The target is a DinB-like domain-containing protein from the Terrabacteria group. Its site combines helical surface with an extended loop, where prolines, valines and phenylalanines lie between acidic residues. The binder is a nanobody, numbered sequentially along its chain. All structures and binding outcomes here are computational estimates, and none has been measured.

Target sequence: MLIQELRLIYLREIATLERELALYPDDQSVWTVLPGLPNAGGTLFLHLAGSLQHFFGAVLGKTGYVRNRAAEFSTRDLPRADIQEQLSQARQAVNAAFANIRDVDLEEPFPVVFADEPFSNRLTLLQFSSHLAYHLGQIDFHRRAVTQQHTSANAIDPAGLQEG

Starting binder: QVQLQESGGGLVQPGGSLRLSCAASGYTNDNYFDNWVRQAPGEGREWVSGIIVRTGKTYYADSVKGRFTIARDNVKNTLYLLMDSLKSDDTAVYYCARYPTEDEGTNNVSYWGQGTQVTVSS

Co-folded model of the target and the binder:
């Protein structure tokens, strides 16, 4: 039951990331650096896609994905089509991982330890959902500031939880 | 490369005891969570117990608390599971599994042994 609810949240947020990417008018605007902000939207897209492919793909799904976290923050000027492909791979990793997690497994330890303490699968999945929503919010703010447009990507829309 | 090898399984009567061992070889540091995981015939894997190598802190599934004890000999790089008060539903293949600590080192792959059979039968 909780596994299905988490899956719906993750898939909604990834779909929202894809809509946000499509709302940038060109490849360059995704990478516009704004005063006072350390990361443009492009960096945040790559960081989220890398994080999802790593934890859901490599760790939970054993896909062989090899994360380069430093490159997530150093890569510049990647075209939107390549960013979209990374988001598509992240969606596939998330779907595959949730297909294999059972509700009875939620209290078991996540198979990577953070800060010398094992977290349950439940806590880890909740933490990652917060991380995803946090950076989605940063992307939404960056996109609106860069585009000077009020267009909504319908972020956090409860209707998106019915599409699962 | 880390290699894990379990031993100590066997046939035991209900109420009996066994000690499982898991010898680890290959390059290691102390940034691991070492675990016992079991799989009964026709069932999914069930986590049993774990120990943080660096701190020695131990964790147990509710189904085994008070009956099983996990321990580690850091000099021999060997993980143990002392199983007491065994029941028929403890019958399973027992695997040791080594979960990494998250870091920027890139190799966040868990390592698994081949398993040792424990059969609890009268």
């Amino acid at each position: 039951m909780l596994i299905q609810e988490l899956r719906l949240i993750y898939l909604r947020e990834i779909a929202t990331l894809e809509r946000e990417l499509a709302l940038y008018p060109d490849d360059q605007s995704v990478w516009t650096v704004l005063p006072g902000l350390p990361n443009a939207g492009g960096t945040l897209f790559l960081h989220l896609a890398g994080s999802l492919q790593h934890f859901f793909g490599a760790v939970l799904g054993k896909t062989g994905y090899v994360r380069n976290r430093a490159a997530e923050f150093s890569t510049r000027d990647l075209p939107r089509a390549d960013i979209q492909e990374q988001l598509s791979q992240a969606r596939q990793a998330v779907n595959a991982a949730f297909a294999n997690i059972r509700d009875v497994d939620l209290e078991e330890p996540f198979p990577v330890v953070f800060a010398d303490e094992p977290f349950s699968n439940r806590l880890t999945l909740l933490q990652f959902s917060s991380h995803l929503a946090y950076h989605l919010g940063q992307i939404d703010f960056h996109r609106r500031a860069v585009t000077q447009q009020h267009t909504s990507a319908n972020a956090i829309d409860p209707a998106g939880l019915q599409e699962g | 490369q880390v290699q894990l090898q379990e031993s100590g399984g066997g046939l035991v009567q209900p109420g009996g005891s066994l000690r499982l061992s898991c010898a680890a070889s290959g390059y290691t540091n102390d940034n691991y969570f070492d675990n016992w995981v079991r799989q009964a015939p026709g069932e999914g894997r069930e986590w049993v117990s774990g120990i943080i190598v660096r701190t020695g802190k131990t964790y147990y599934a509710d189904s085994v608390k008070g009956r099983f004890t996990i321990a580690r000999d850091n000099v021999k790089n060997t993980l143990y599971l002392l199983m007491d008060s065994l029941k028929s539903d403890d019958t399973a293949v027992y695997y040791c599994a080594r979960y990494p600590t998250e870091d920027e080192g890139t190799n966040n792959v868990s390592y698994w042994g081949q398993g040792t059979q424990v059969t609890v039968s009268s």

At the start, the binder's Phe33 in CDR1 and framework Trp47 rest against the loop, CDR2 faces the target's Asp116, Glu117 and Pro118, and CDR3 follows the loop toward the target's His54 and Phe55. Each trial mutates the incumbent, the best design so far, and is compared with it.

In the first trial, the predicted effect of threonine 101 to leucine on binding is strongly detrimental. This CDR3 threonine only grazes the target's Val112, Val113 and Asp116. The variant cannot be placed reliably on the target, so contacts do not explain the loss.

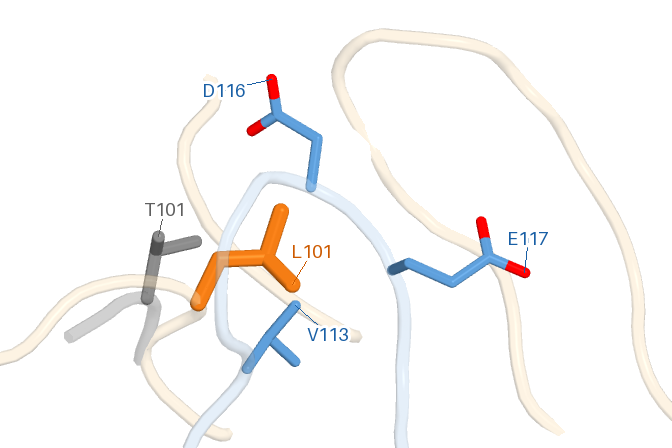
Threonine 101 to leucine, overlaid on the incumbent's pose, with the old side chain gray, the new one orange, and target Val113, Asp116 and Glu117 blue. Here and below, any dashes link polar atoms that lie close in one sampled model; the text counts only contacts that most of the models share.

If lysine 57 to asparagine, tyrosine 59 to glutamate and threonine 101 to tyrosine are introduced together, binding is expected to weaken greatly. The binder's Lys57 and Tyr59 hold target Glu117 by a salt bridge and a hydrogen bond. No dependable pose emerges, but removing a positive charge and adding a negative one beside that glutamate plausibly contributes.

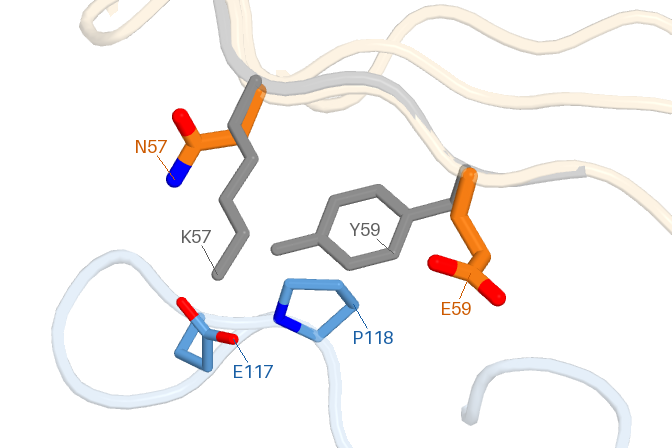
Lysine 57 to asparagine and tyrosine 59 to glutamate, overlaid near target Glu117 and Pro118.

Arginine 54 to leucine seems to diminish predicted affinity sharply. The CDR2 arginine forms a salt bridge with target Asp116, which leucine cannot do. A greasy side chain may suit this acidic edge poorly, though the variant's placement is uncertain.

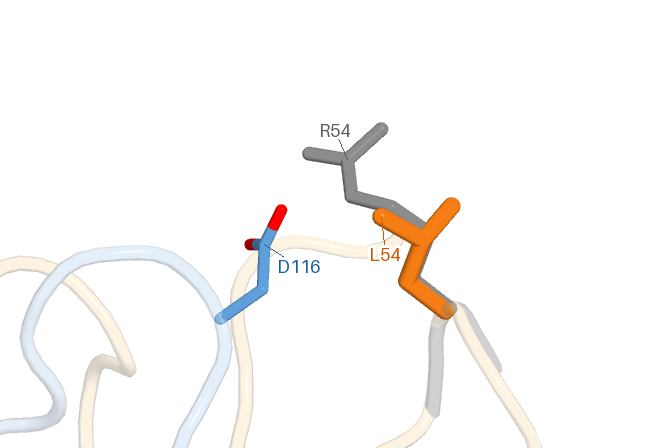
Arginine 54 to leucine, overlaid near target Asp116.

Carrying phenylalanine 33 to tyrosine, arginine 54 to valine and serine 110 to tryptophan, the binder is severely impaired in modelled binding. In the incumbent, Phe33 lies against target Pro109, Val113 and Pro118, Arg54 pairs with target Asp116, and Ser110 hydrogen-bonds to target Lys62. The variant has no trustworthy pose, and any of these mutations could contribute.

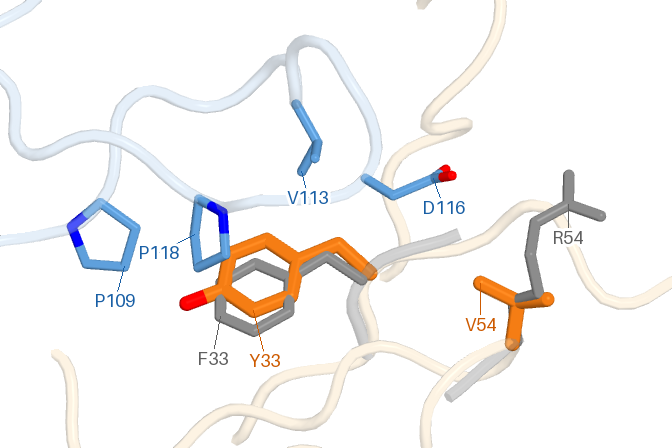
Phenylalanine 33 to tyrosine and arginine 54 to valine, overlaid near target Pro109, Val113, Asp116 and Pro118.

Computed affinity after asparagine 35 to leucine, isoleucine 52 to phenylalanine and lysine 57 to asparagine is greatly reduced. The binder's Asn35 has no steady partner, while its Ile52 sits against target Pro118. Crowding there or losing the salt bridge to target Glu117 could matter, but the new arrangement is unresolved.

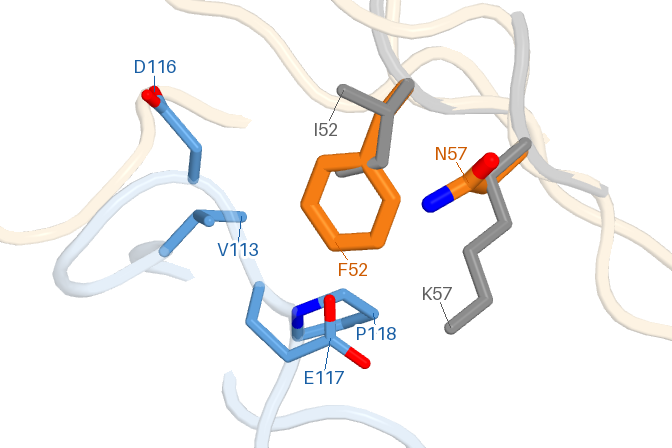
Isoleucine 52 to phenylalanine and lysine 57 to asparagine, overlaid near target Val113, Asp116, Glu117 and Pro118.

The predicted effect of glutamate 102 to tyrosine is favorable. This CDR3 position keeps its backbone hydrogen bond to target Val113 and its packing against target Phe55 and Phe114. Tyrosine also reaches target Val112 and trades a hydrogen bond with target His54 for one with Arg67, while binder Glu104 gains a salt bridge to target Arg69. An aromatic ring probably suits this hydrophobic patch better than a carboxylate. The variant becomes the incumbent.

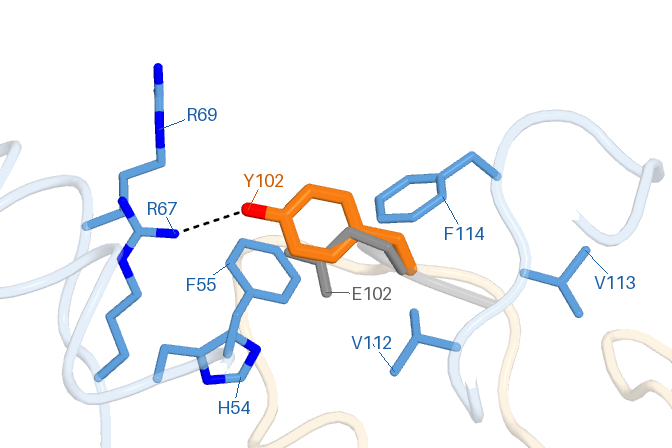
Glutamate 102 to tyrosine among target His54, Phe55, Arg67, Val112 and Phe114.

If asparagine 107 is mutated to aspartate, binding is expected to weaken drastically. The CDR3 asparagine only brushes target His54, Val59, Tyr65 and Val66, and the variant finds no convincing pose. The mutation adds charge with little change in shape, but these faint contacts do not explain its cost.

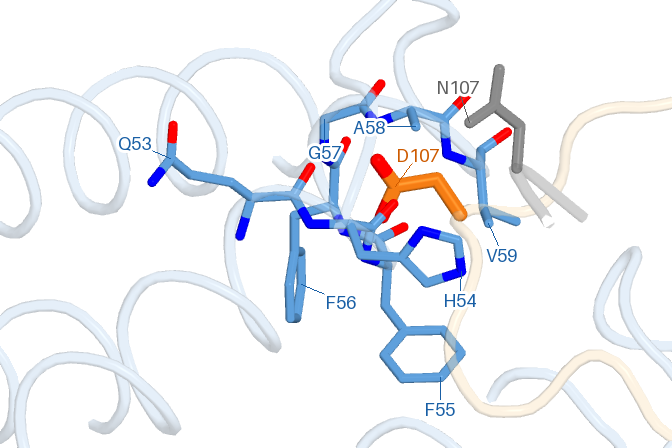
Asparagine 107 to aspartate, overlaid near the target stretch from Gln53 to Val59.

Modelled affinity after isoleucine 52 to phenylalanine, tyrosine 59 to phenylalanine and tyrosine 102 to leucine is much reduced. These mutations remove the hydroxyls that can bond to target Glu117 and Arg67, along with the ring beside target Phe55 and Phe114. The new contacts are uncertain, and no single cause is isolated.

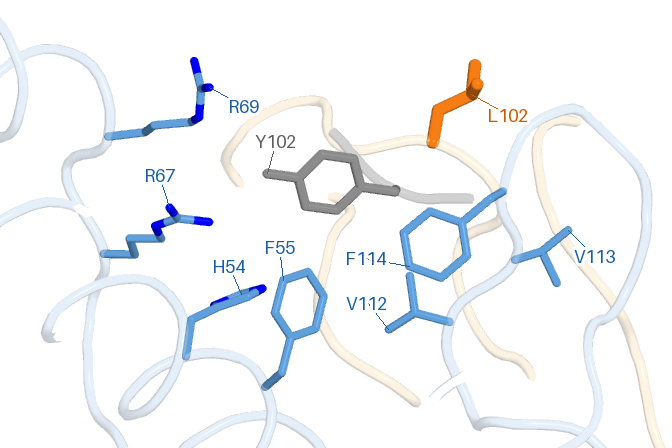
Tyrosine 102 to leucine, overlaid near target Phe55, Arg67, Val112 and Phe114.

Together, tyrosine 59 to leucine, tyrosine 102 to tryptophan and glutamate 104 to lysine seem to leave predicted affinity about intact. Binder Leu59 still touches target Pro118 and binder Trp102 covers the hydrophobic patch, but both lose their side-chain hydrogen bonds. Binder Lys104 puts a like charge beside target Arg69, and the salt bridge to target Asp116 disappears. Retained packing, plus new contact with target Glu117 and Ala58, may compensate. The incumbent stays.

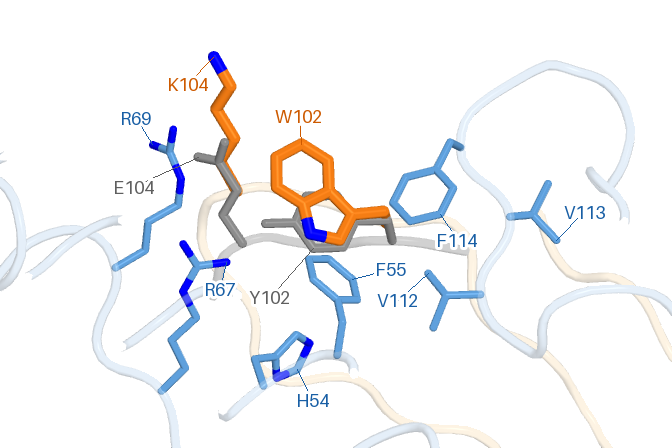
Tyrosine 102 to tryptophan and glutamate 104 to lysine beside target Phe55, Arg67, Arg69 and Phe114.

Carrying asparagine 108 to valine, the binder is greatly impaired in computed binding. The CDR3 asparagine hydrogen-bonds to target His54 and nestles against it and Val112, whereas valine hardly reaches either. Those contacts may matter in this incumbent, where nothing replaces them.

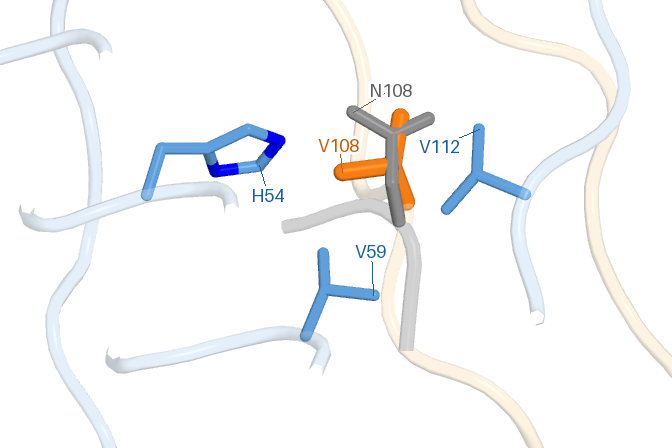
Asparagine 108 to valine beside target His54, Val59 and Val112.

The modelled effect of tyrosine 99 to lysine is strongly detrimental. The CDR3 tyrosine lies against target Phe110 and Pro111. The variant cannot be positioned with confidence, but a flexible, charged chain is probably a poor substitute for a flat ring there.

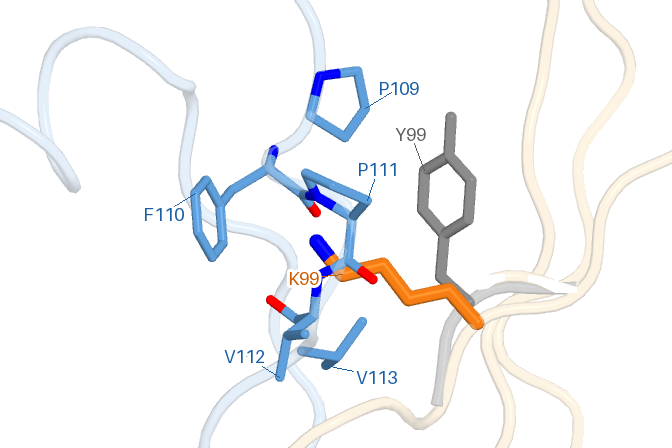
Tyrosine 99 to lysine, overlaid near target Pro109 through Val113.

If serine 110 is mutated to proline, binding is expected to improve greatly. The serine by now only skims target Lys62, whereas proline fits against target Val59 and Pro111. Binder Trp112 gains packing with target Lys62, and binder Lys57 with target Glu117, while binder Asn108 exchanges its earlier contacts for a backbone hydrogen bond with target His54. Proline may both fill a nonpolar gap and stiffen CDR3. It joins Tyr102 in the new incumbent.

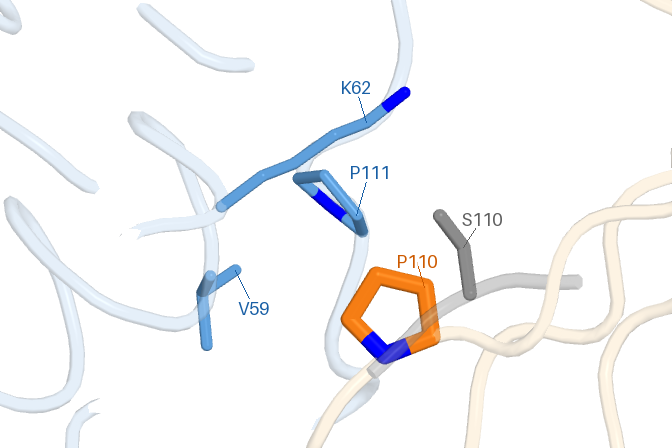
Serine 110 to proline beside target Val59, Lys62 and Pro111.

Predicted affinity after tyrosine 59 to phenylalanine, proline 100 to alanine and asparagine 107 to proline is sharply reduced. Phenylalanine cannot keep the hydrogen bond to target Glu117. Binder Pro100 pairs backbones with target Val113, so relocating a proline could distort CDR3, although no reliable pose confirms either explanation.

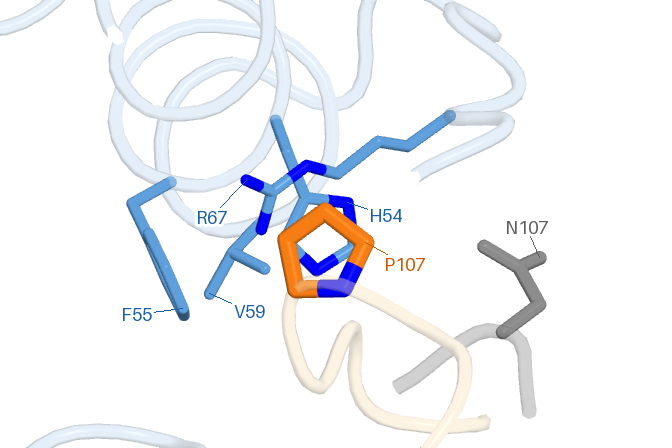
Asparagine 107 to proline, overlaid near target His54, Phe55, Val59 and Arg67.

Tyrosine 99 to methionine seems to diminish computed affinity greatly. Methionine keeps contact with target Pro111 but loses Phe110, suggesting that hydrophobicity alone cannot replace the ring's broad face.

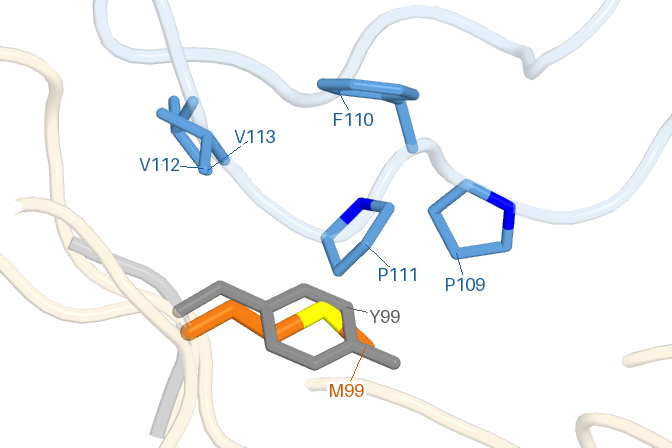
Tyrosine 99 to methionine beside target Phe110 and Pro111.

Carrying tyrosine 99 to leucine, the binder is severely impaired in predicted binding. Its placement is uncertain, but the result fits the inference that target Phe110 and Pro111 prefer an aromatic partner.

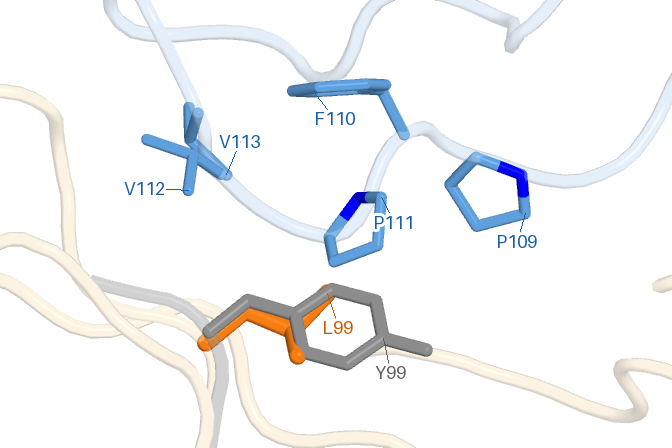
Tyrosine 99 to leucine, overlaid near target Phe110 and Pro111.

The computed effect of proline 110 to lysine is strongly detrimental. Lysine still meets target Pro111 but loses Val59, and the contacts gained elsewhere with proline vanish. This supports a role for proline in organizing its surroundings.

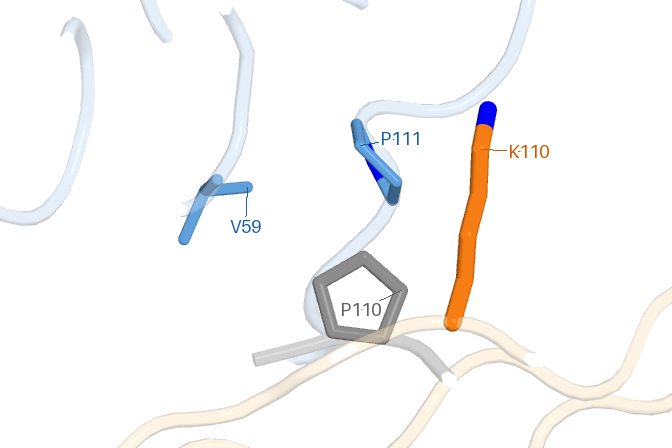
Proline 110 to lysine beside target Val59 and Pro111.

If isoleucine 52 to leucine, threonine 101 to isoleucine and asparagine 108 to arginine are introduced together, binding is expected to improve. Position 52 shifts its packing from target Glu117 to Pro118, and binder Ile101 settles against target Val113. Binder Arg108 loses the backbone bond with target His54 and makes little contact, but binder Asn107 now bonds to target Arg67 and binder Pro100 meets target Val112. These gains may offset the loss, though no mutation can be credited alone. All three are carried forward.

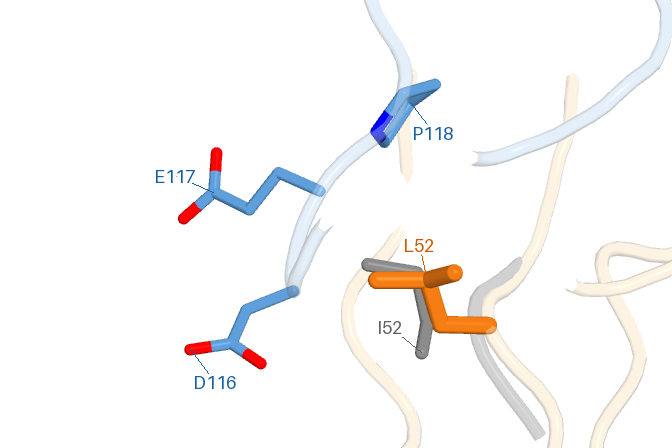
Isoleucine 52 to leucine beside target Asp116, Glu117 and Pro118.

The best design overall carries Leu52, Ile101, Tyr102, Arg108 and Pro110. Its interface is confidently modelled, and it is predicted to bind far better than the start.

Final binder: QVQLQESGGGLVQPGGSLRLSCAASGYTNDNYFDNWVRQAPGEGREWVSGILVRTGKTYYADSVKGRFTIARDNVKNTLYLLMDSLKSDDTAVYYCARYPIYDEGTNRVPYWGQGTQVTVSS

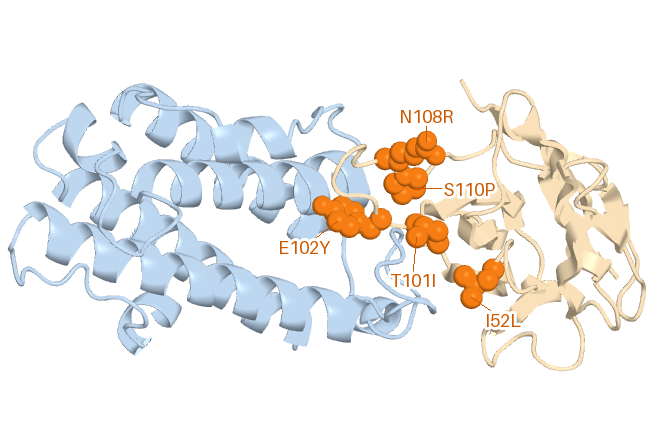
The final complex, with the target pale blue, the binder pale orange and side chains that differ from the start as orange spheres.

Against this target, the predictions favor a CDR3 that pairs backbones with target Val113 through positions 100 and 102 while covering the nonpolar surface nearby. They favor tyrosine at 99 against target Phe110 and Pro111, an aromatic ring at 102 against target Phe55, Val112 and Phe114, and proline at 110 against target Val59 and Pro111. The binder's Phe33 and Trp47 provide further packing, and its Lys57 and Tyr59 complement target Glu117, though none is tested alone.

The predictions disfavor lysine, methionine or leucine at binder position 99, lysine at 110, aspartate at 107, valine at 108, and leucine at 54 or 101. Added hydrophobicity is therefore no general remedy, and the binder's Leu52, Ile101 and Arg108 are supported only as a set.